# Side-chain edits in a minibinder against CheW

An arginine on a strand of CheW, a chemotaxis coupling protein from Bacillaceae, offered a binder both a backbone to pair with and a long, charged side chain to lie against. A 77-residue minibinder covering this site was the starting point for a ranked series of mutants. All structures and binding effects described here were computed, and nothing was measured.

Target sequence: MEEVLTKTIIFKLNGQEYGANIDQIRAIERLDEIVNIPQSSDFIKGIMNLRGSVTPIIDLRTRLGMNEAEPTEQTRILIAHVQEVQVGFIVDEATDVIDIPPEVVEDAPELVTGVDYHYIKGVAKLEDRGMLLLLNLDHVLNLDEIDEVKQVAKE

Starting binder: MATFEEVRAAIERAEREGQAAEIDVRLVRDAGAHAELEIEAPGEEEPLRAYLSDEDFRAILRLLLRAGERRLEIQAR

Here is the predicted structure of the unmutated complex.
Amino acid sequence: MEEVLTKTIIFKLNGQEYGANIDQIRAIERLDEIVNIPQSSDFIKGIMNLRGSVTPIIDLRTRLGMNEAEPTEQTRILIAHVQEVQVGFIVDEATDVIDIPPEVVEDAPELVTGVDYHYIKGVAKLEDRGMLLLLNLDHVLNLDEIDEVKQVAKE
Amino acid sequence: MATFEEVRAAIERAEREGQAAEIDVRLVRDAGAHAELEIEAPGEEEPLRAYLSDEDFRAILRLLLRAGERRLEIQAR
Repeated sequence: MEEVLTKTIIFKLNGQEYGANIDQIRAIERLDEIVNIPQSSDFIKGIMNLRGSVTPIIDLRTRLGMNEAEPTEQTRILIAHVQEVQVGFIVDEATDVIDIPPEVVEDAPELVTGVDYHYIKGVAKLEDRGMLLLLNLDHVLNLDEIDEVKQVAKE
Repeated sequence: MATFEEVRAAIERAEREGQAAEIDVRLVRDAGAHAELEIEAPGEEEPLRAYLSDEDFRAILRLLLRAGERRLEIQAR
């Protein structure tokens, strides 16, 4: 009997590896020209035209309370649908894709992660990689923030 | 239909020649244990289409992420 595995995209934020389920990710794009939106929240970098679709771009590092990093050739945008809105999440690099068996995923301890518990799906303990924090991209933005992102996308 | 090795070779060639940013990859179909990919790479007259096992698909994705392709579209289902 074959166990169903889920593919997980591995990315980095400030030197730390995180994972997100590939089912939440529509595309991975290179960073391109971002049009800044005045008076938006600081985690909203602006908008990007992705093949005719105006897509709000969120700095995931800033959203999670981390320091921004300068863009490099490794900088990527994870394109996702969050509560039916297409958004892009800036990450420092996207490095790998792996299968994570569900049995190695544990609930994240709130006090040791350093990242707000609400957007952590769990922690995977991997023999060759150590501990990997799994983000739930659907929960990175709350309802008010999603409304703000929707308003930005309407421009 | 291109094989895993042909897809890998096209990506590696583009990387060696500094043209990885011209690679576009689209997931055409996700059929559970297999994925169908369409790869537009420099030096190829037509897009490469391949049916890949999950293992080979992950190997190609891993290679693309390292190479720094322009776009990896994941349009499942």

That arginine was Arg26. The binder's fourth strand and its flanking loops ran alongside it, making backbone hydrogen bonds to target Arg26, Ile28 and Arg30. The binder's second helix covered the target from Ala94 to Asp99 and formed salt bridges with target Lys7, Asp96 and Asp99. Each mutant was made from, and compared with, the best design so far, called the reference. All edits were in the binder.

1. R71Y replaced a fourth-strand arginine that formed a salt bridge with target Glu29 and lay against the similarly charged Arg51. Predicted affinity rose, and the mutant became the reference. Tyr71 still touched those residues and also reached target Ala27. The neutral ring probably covered this mixed-charge surface without repelling Arg51.

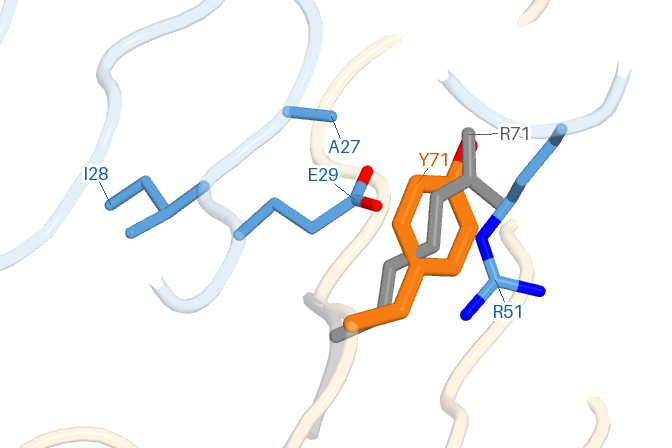
R71Y is shown with the old side chain in gray, the new one in orange, and target Ala27, Ile28, Glu29 and Arg51 in blue. Here and below, any dashes link polar atoms that lie close in one sampled model; the text follows the consensus of the predictions, so the two can differ.

2. Q75A shortened a loop glutamine that hydrogen-bonded to the backbone of target Ile22, Asp23 and Ile25 and paired its own backbone with Arg26. Computed binding went down sharply, and the edit was dropped. No reliable bound arrangement emerged. Alanine has no side-chain amide, so the loss of those polar bonds was a likely cause.

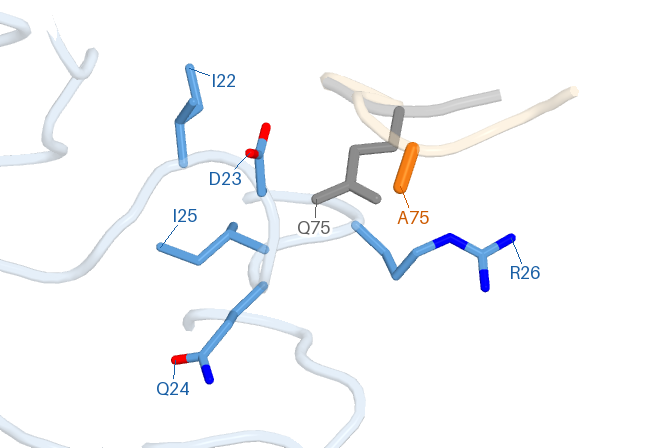
Q75A is shown beside target residues Ile22 through Arg26.

3. E73M put methionine in place of a fourth-strand glutamate that only grazed target Arg26 and Ala27. The mutant ranked far worse, so Glu73 stayed. The binder could not be placed with confidence. Such light contact did not explain the loss, although attraction between the glutamate and Arg26 may have mattered.

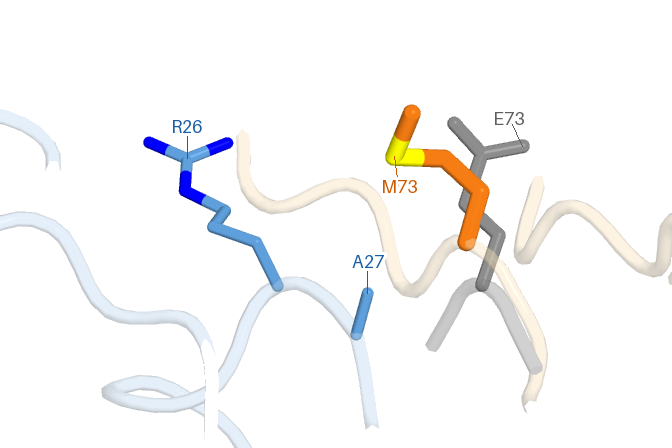
E73M is shown with target Arg26 and Ala27.

4. G68Q added a side chain to a loop glycine whose backbone hydrogen-bonded to target Arg30. Predicted affinity fell steeply, and the reference stood. The modelled complex was uncertain. Glycine allows backbone angles that strain other residues, and the turn out of the second helix may have needed them.

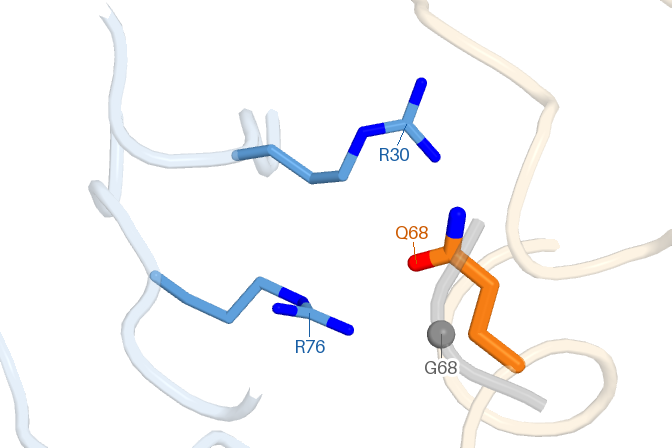
G68Q is shown near target Arg30 and Arg76.

5. R49E reversed the charge of a third-strand residue that had no lasting contact with CheW. Computed binding was essentially unchanged, and the edit was not kept. Glu49 also stayed clear of the target. Elsewhere, the backbone of binder Gly68 bonded to target Arg76, and binder Arg77 settled against the similarly charged target Arg26, with no evident net benefit.

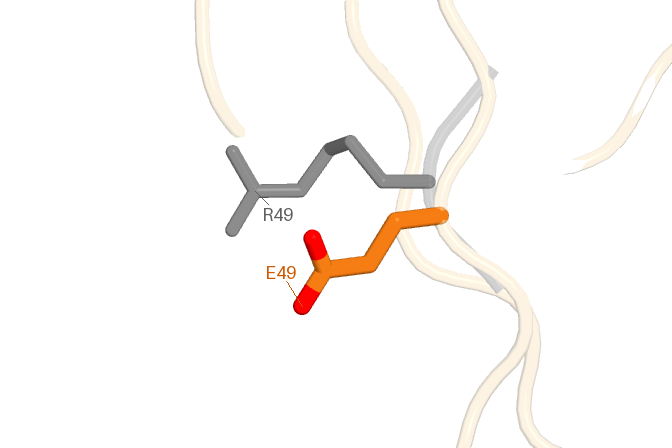
R49E is shown with no target residue close enough to draw.

6. Q75R exchanged the glutamine that bonded to the backbone of target Ile22, Asp23 and Ile25 for a longer, charged residue. The mutant ranked far worse and was set aside. It yielded no dependable binding geometry. Arginine can donate hydrogen bonds, but it probably could not reproduce the amide's fit, and it brought positive charge toward target Arg26.

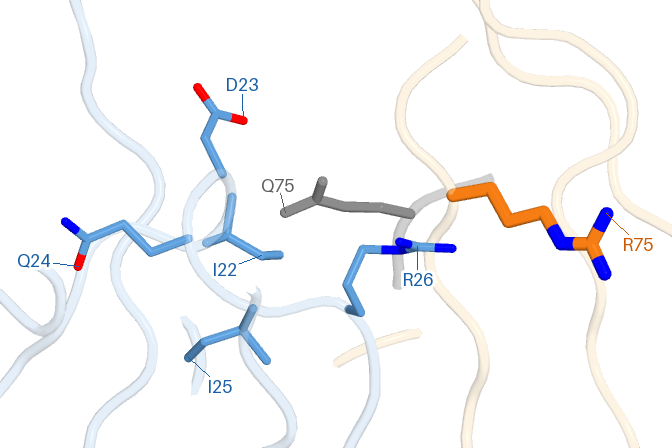
Q75R is shown beside target residues Ile22 through Arg26.

7. I74L moved the branch point of a loop side chain that rested on target Ile22 and Ile28, with its backbone paired to Arg26. Computed binding went up greatly, and the edit joined R71Y in the reference. Leu74 preserved those contacts and added target Ile25. Branching farther from the backbone apparently fitted this hydrophobic patch more closely.

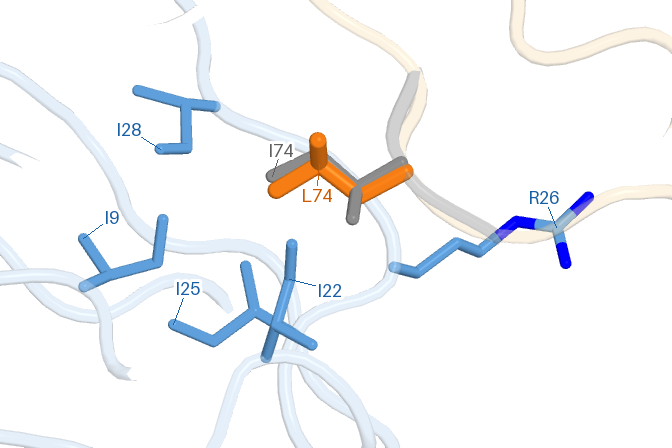
I74L is shown with target Ile9, Ile22, Ile25, Arg26 and Ile28.

8. E73D kept the charge but shortened the glutamate that brushed target Arg26 and Ala27. Predicted affinity fell a long way, and the edit was discarded. Asp73 formed a salt bridge with Arg26, but binder Arg70 lost its backbone pairing with target Arg30, and binder Leu65 left target Thr95. Engaging the shorter acid may have pulled the interface out of alignment.

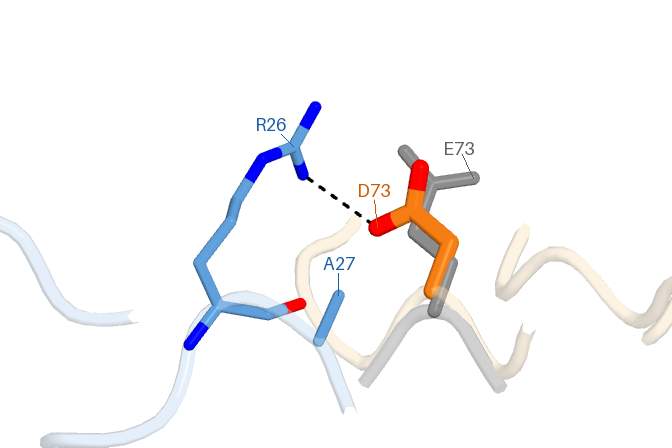
E73D is shown with target Arg26 and Ala27.

9. E73A trimmed the same glutamate, at the fringe of target Arg26 and Ala27, to a methyl group. This mutant ranked far worse, leaving the reference in place. Local contact remained faint, while binder Leu65 lost target Ala94 and Thr95, and binder Gln75 lost its bond to target Ile22. Glutamate's length and charge both seemed to matter, perhaps for positioning the strand.

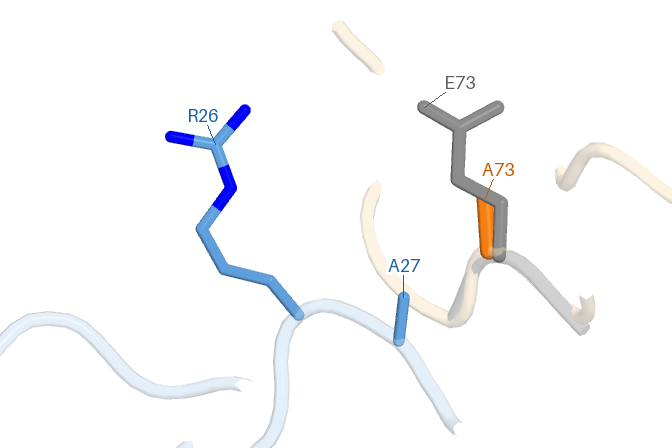
E73A is shown with target Arg26 and Ala27.

10. G68M placed a flexible hydrophobic side chain on the glycine whose backbone bonded to target Arg30. Computed binding went down heavily, and glycine was retained. No trustworthy complex was predicted. As with glutamine, the turn may have lacked the room or flexibility for a side chain.

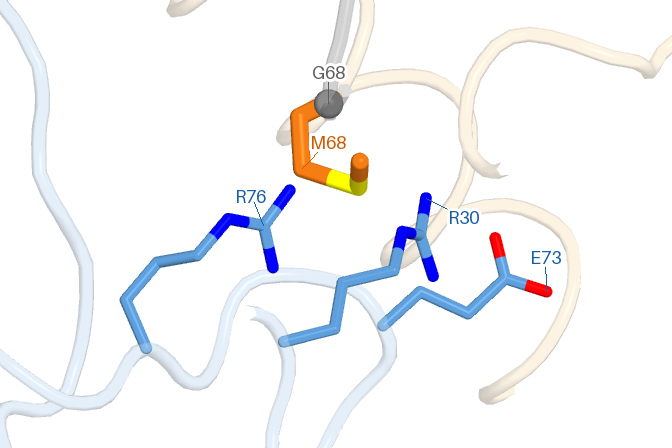
G68M is laid onto the reference pose, near the target's Arg30, Glu73 and Arg76.

11. R70W replaced a loop arginine that paired backbones with target Arg30 and sat near the positive charge of Arg51. Predicted affinity fell markedly, so the edit went no further. Trp70 leaned on target Ile28, and the interface rearranged. Among the changes, binder Ala21 lost target Arg30, and binder Tyr71 lost target Glu29, which now lay near binder Glu69. Accommodating the large ring probably cost more than removing the charge saved.

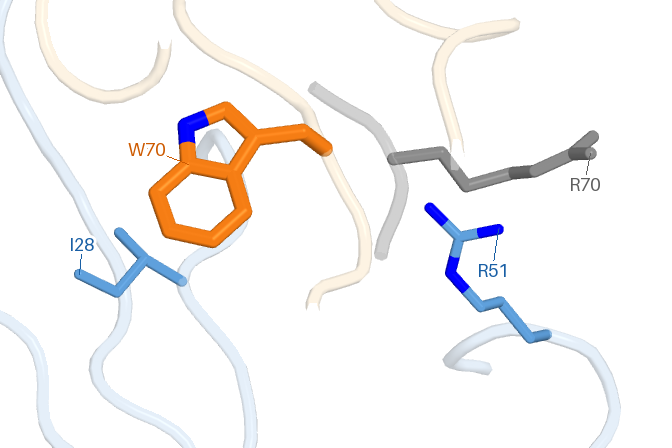
R70W is shown with target Ile28 and Arg51, with the old binder laid onto the new pose.

12. Y71R restored arginine where tyrosine covered target Ala27, Glu29 and Arg51. The mutant ranked worse, and Tyr71 remained. Arg71 missed Ala27 and put positive charge beside Arg51, which lost its salt bridge to binder Asp24. This supported the idea that a neutral ring suited the surface better.

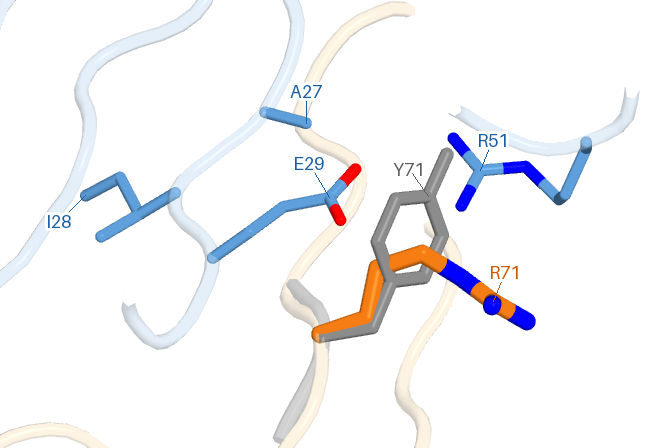
Y71R is shown with target Ala27, Ile28, Glu29 and Arg51.

13. R58L substituted leucine for a second-helix arginine that touched target Val97 and formed a salt bridge with Asp99. Computed binding went down by a wide margin, and the arginine was kept. The binder's placement became uncertain. Leucine could not pair with Asp99, which likely deprived the helix of an anchor.

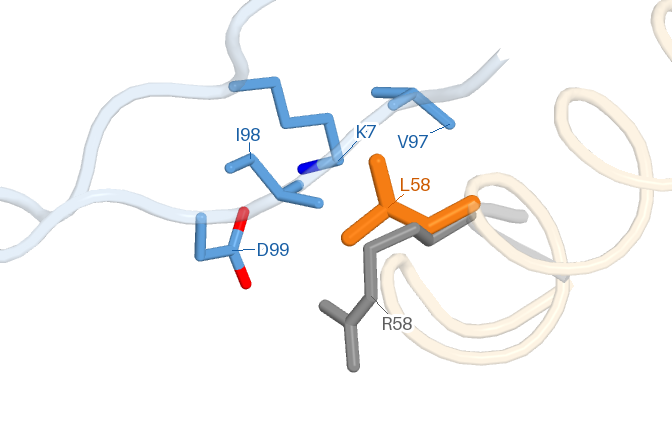
R58L is laid onto the reference pose, with target Lys7, Val97, Ile98 and Asp99.

14. G68S gave a small polar side chain to the glycine bonded to target Arg30. Predicted affinity fell sharply, and the reference was unchanged. No convincing bound structure was found. With serine, glutamine and methionine all faring poorly, a need for glycine's backbone freedom was the simplest reading.

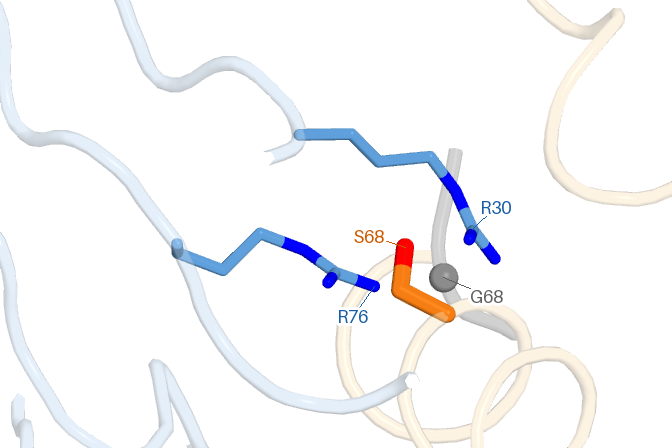
G68S is laid onto the reference pose, near target Arg30 and Arg76.

15. L74M swapped the leucine nestled against target Ile22, Ile25 and Ile28 for an unbranched hydrophobic residue. The mutant ranked far worse and was not carried forward. Its contacts could not be assigned reliably. Together with leucine's advantage over isoleucine, this suggested that the patch selected for shape as well as hydrophobicity.

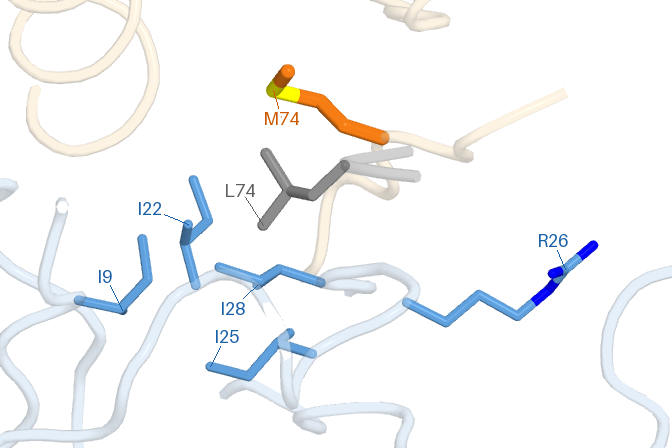
L74M is laid onto the reference pose, with target Ile9, Ile22, Ile25, Arg26 and Ile28.

16. E69V replaced a loop glutamate that made only glancing contact with target Ile28, Arg30 and Arg76. Predicted affinity rose substantially, making this the reference. Val69 itself just skimmed Arg30. Binder Leu65 took over from Leu61 against target Val97, and binder Gln75 gained contact with target Asp23. These shifts did not clearly explain the gain, though valine may have favored a better-seated loop.

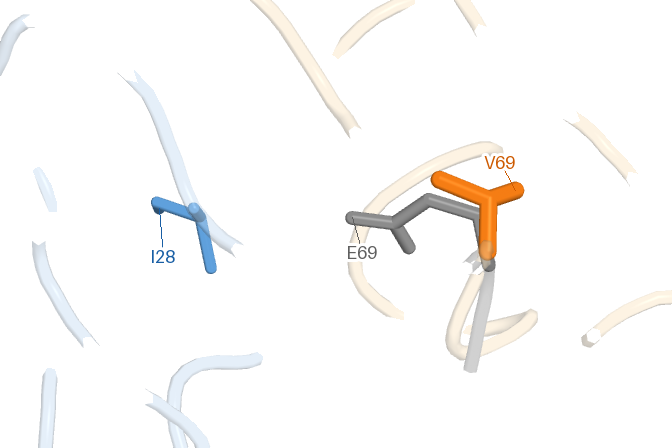
E69V is shown near target Ile28.

17. D54Q neutralized a second-helix aspartate that formed a salt bridge with target Lys7 and lay near the negative Asp99. The mutant ranked about the same, so Asp54 stayed. Gln54 hydrogen-bonded to Lys7. Weaker attraction to the lysine may have been offset by less repulsion from Asp99.

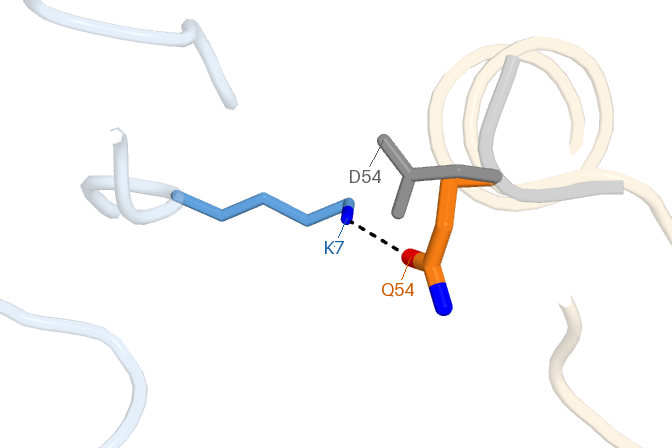
D54Q is shown with target Lys7.

18. Y71D introduced a short acid where the ring lay across target Ala27, Glu29 and Arg51. Computed binding went down, and tyrosine was retained. Asp71 formed a salt bridge with Arg51, but it sat near Glu29 and no longer touched Ala27. Binder Leu74 also lost contact with target Ile9. Either charge at position 71 met a like-charged neighbor, which plausibly explained the preference for tyrosine.

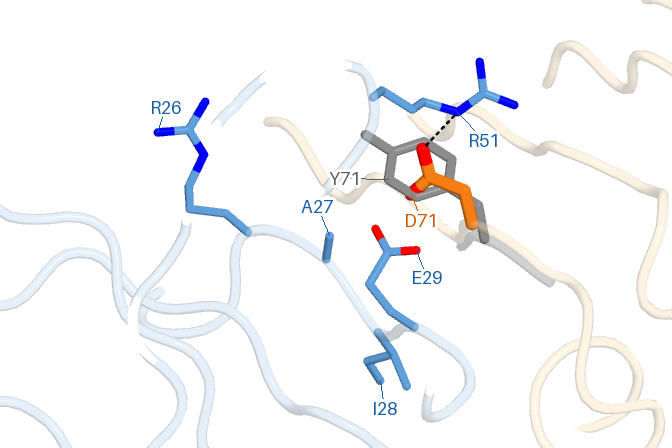
Y71D is shown with target Arg26, Ala27, Ile28, Glu29 and Arg51.

19. L72W enlarged a fourth-strand leucine whose backbone paired with target Ile28. Predicted affinity fell steeply, and the edit was rejected. Trp72 pressed against Ile28 without that pairing. Binder Gln75 lost its backbone bond to target Arg26, and binder Leu74 left target Ile9. The bulky ring probably pried the strands apart.

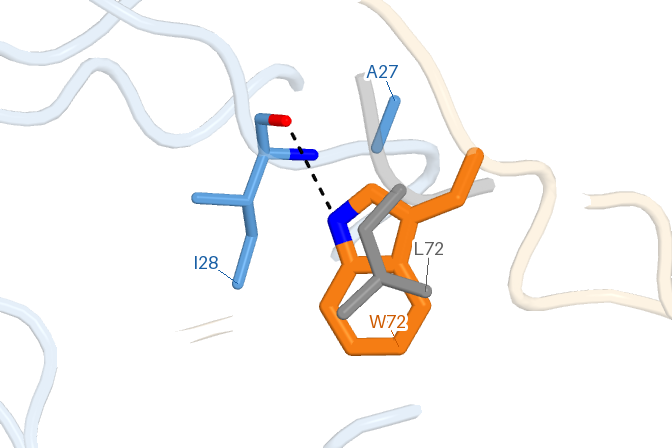
L72W is shown with target Ala27 and Ile28.

The best design overall was mutant 16, carrying E69V+R71Y+I74L. It ranked far better than the start, and its interface was predicted with confidence.

Final binder: MATFEEVRAAIERAEREGQAAEIDVRLVRDAGAHAELEIEAPGEEEPLRAYLSDEDFRAILRLLLRAGVRYLELQAR

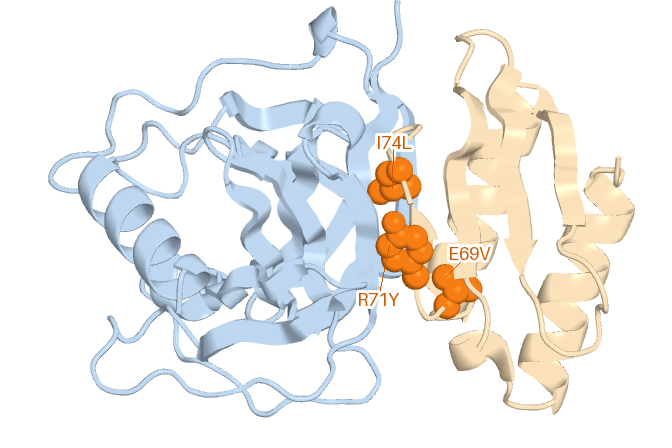
The final complex is shown with CheW in pale blue, the binder in pale orange, and the side chains of E69V+R71Y+I74L as orange spheres.

The predictions favored a binder that paired its backbone with CheW's Arg26, Ile28 and Arg30. Along that binder segment, the preferred residues were a neutral tyrosine ring at 71 across target Ala27, Glu29 and Arg51, leucine at 74 against target Ile9, Ile22, Ile25 and Ile28, and glutamine at 75 to bond with the target backbone. Glycine at 68, valine at 69 and glutamate at 73 were also favored, despite little or no side-chain contact. On the binder's second helix, Leu65 covered target Thr95 through Val97, while Arg58 and Arg62 paired with target Asp99 and Asp96, respectively. Position 54 accepted either an acid or an amide.

The predictions argued against tryptophan at binder positions 70 and 72, either charge at 71, methionine at 74, a side chain at 68, and replacing Arg58, Glu73 or Gln75. A new salt bridge or a larger hydrophobic group did not pay off when it came with a loss of backbone pairing.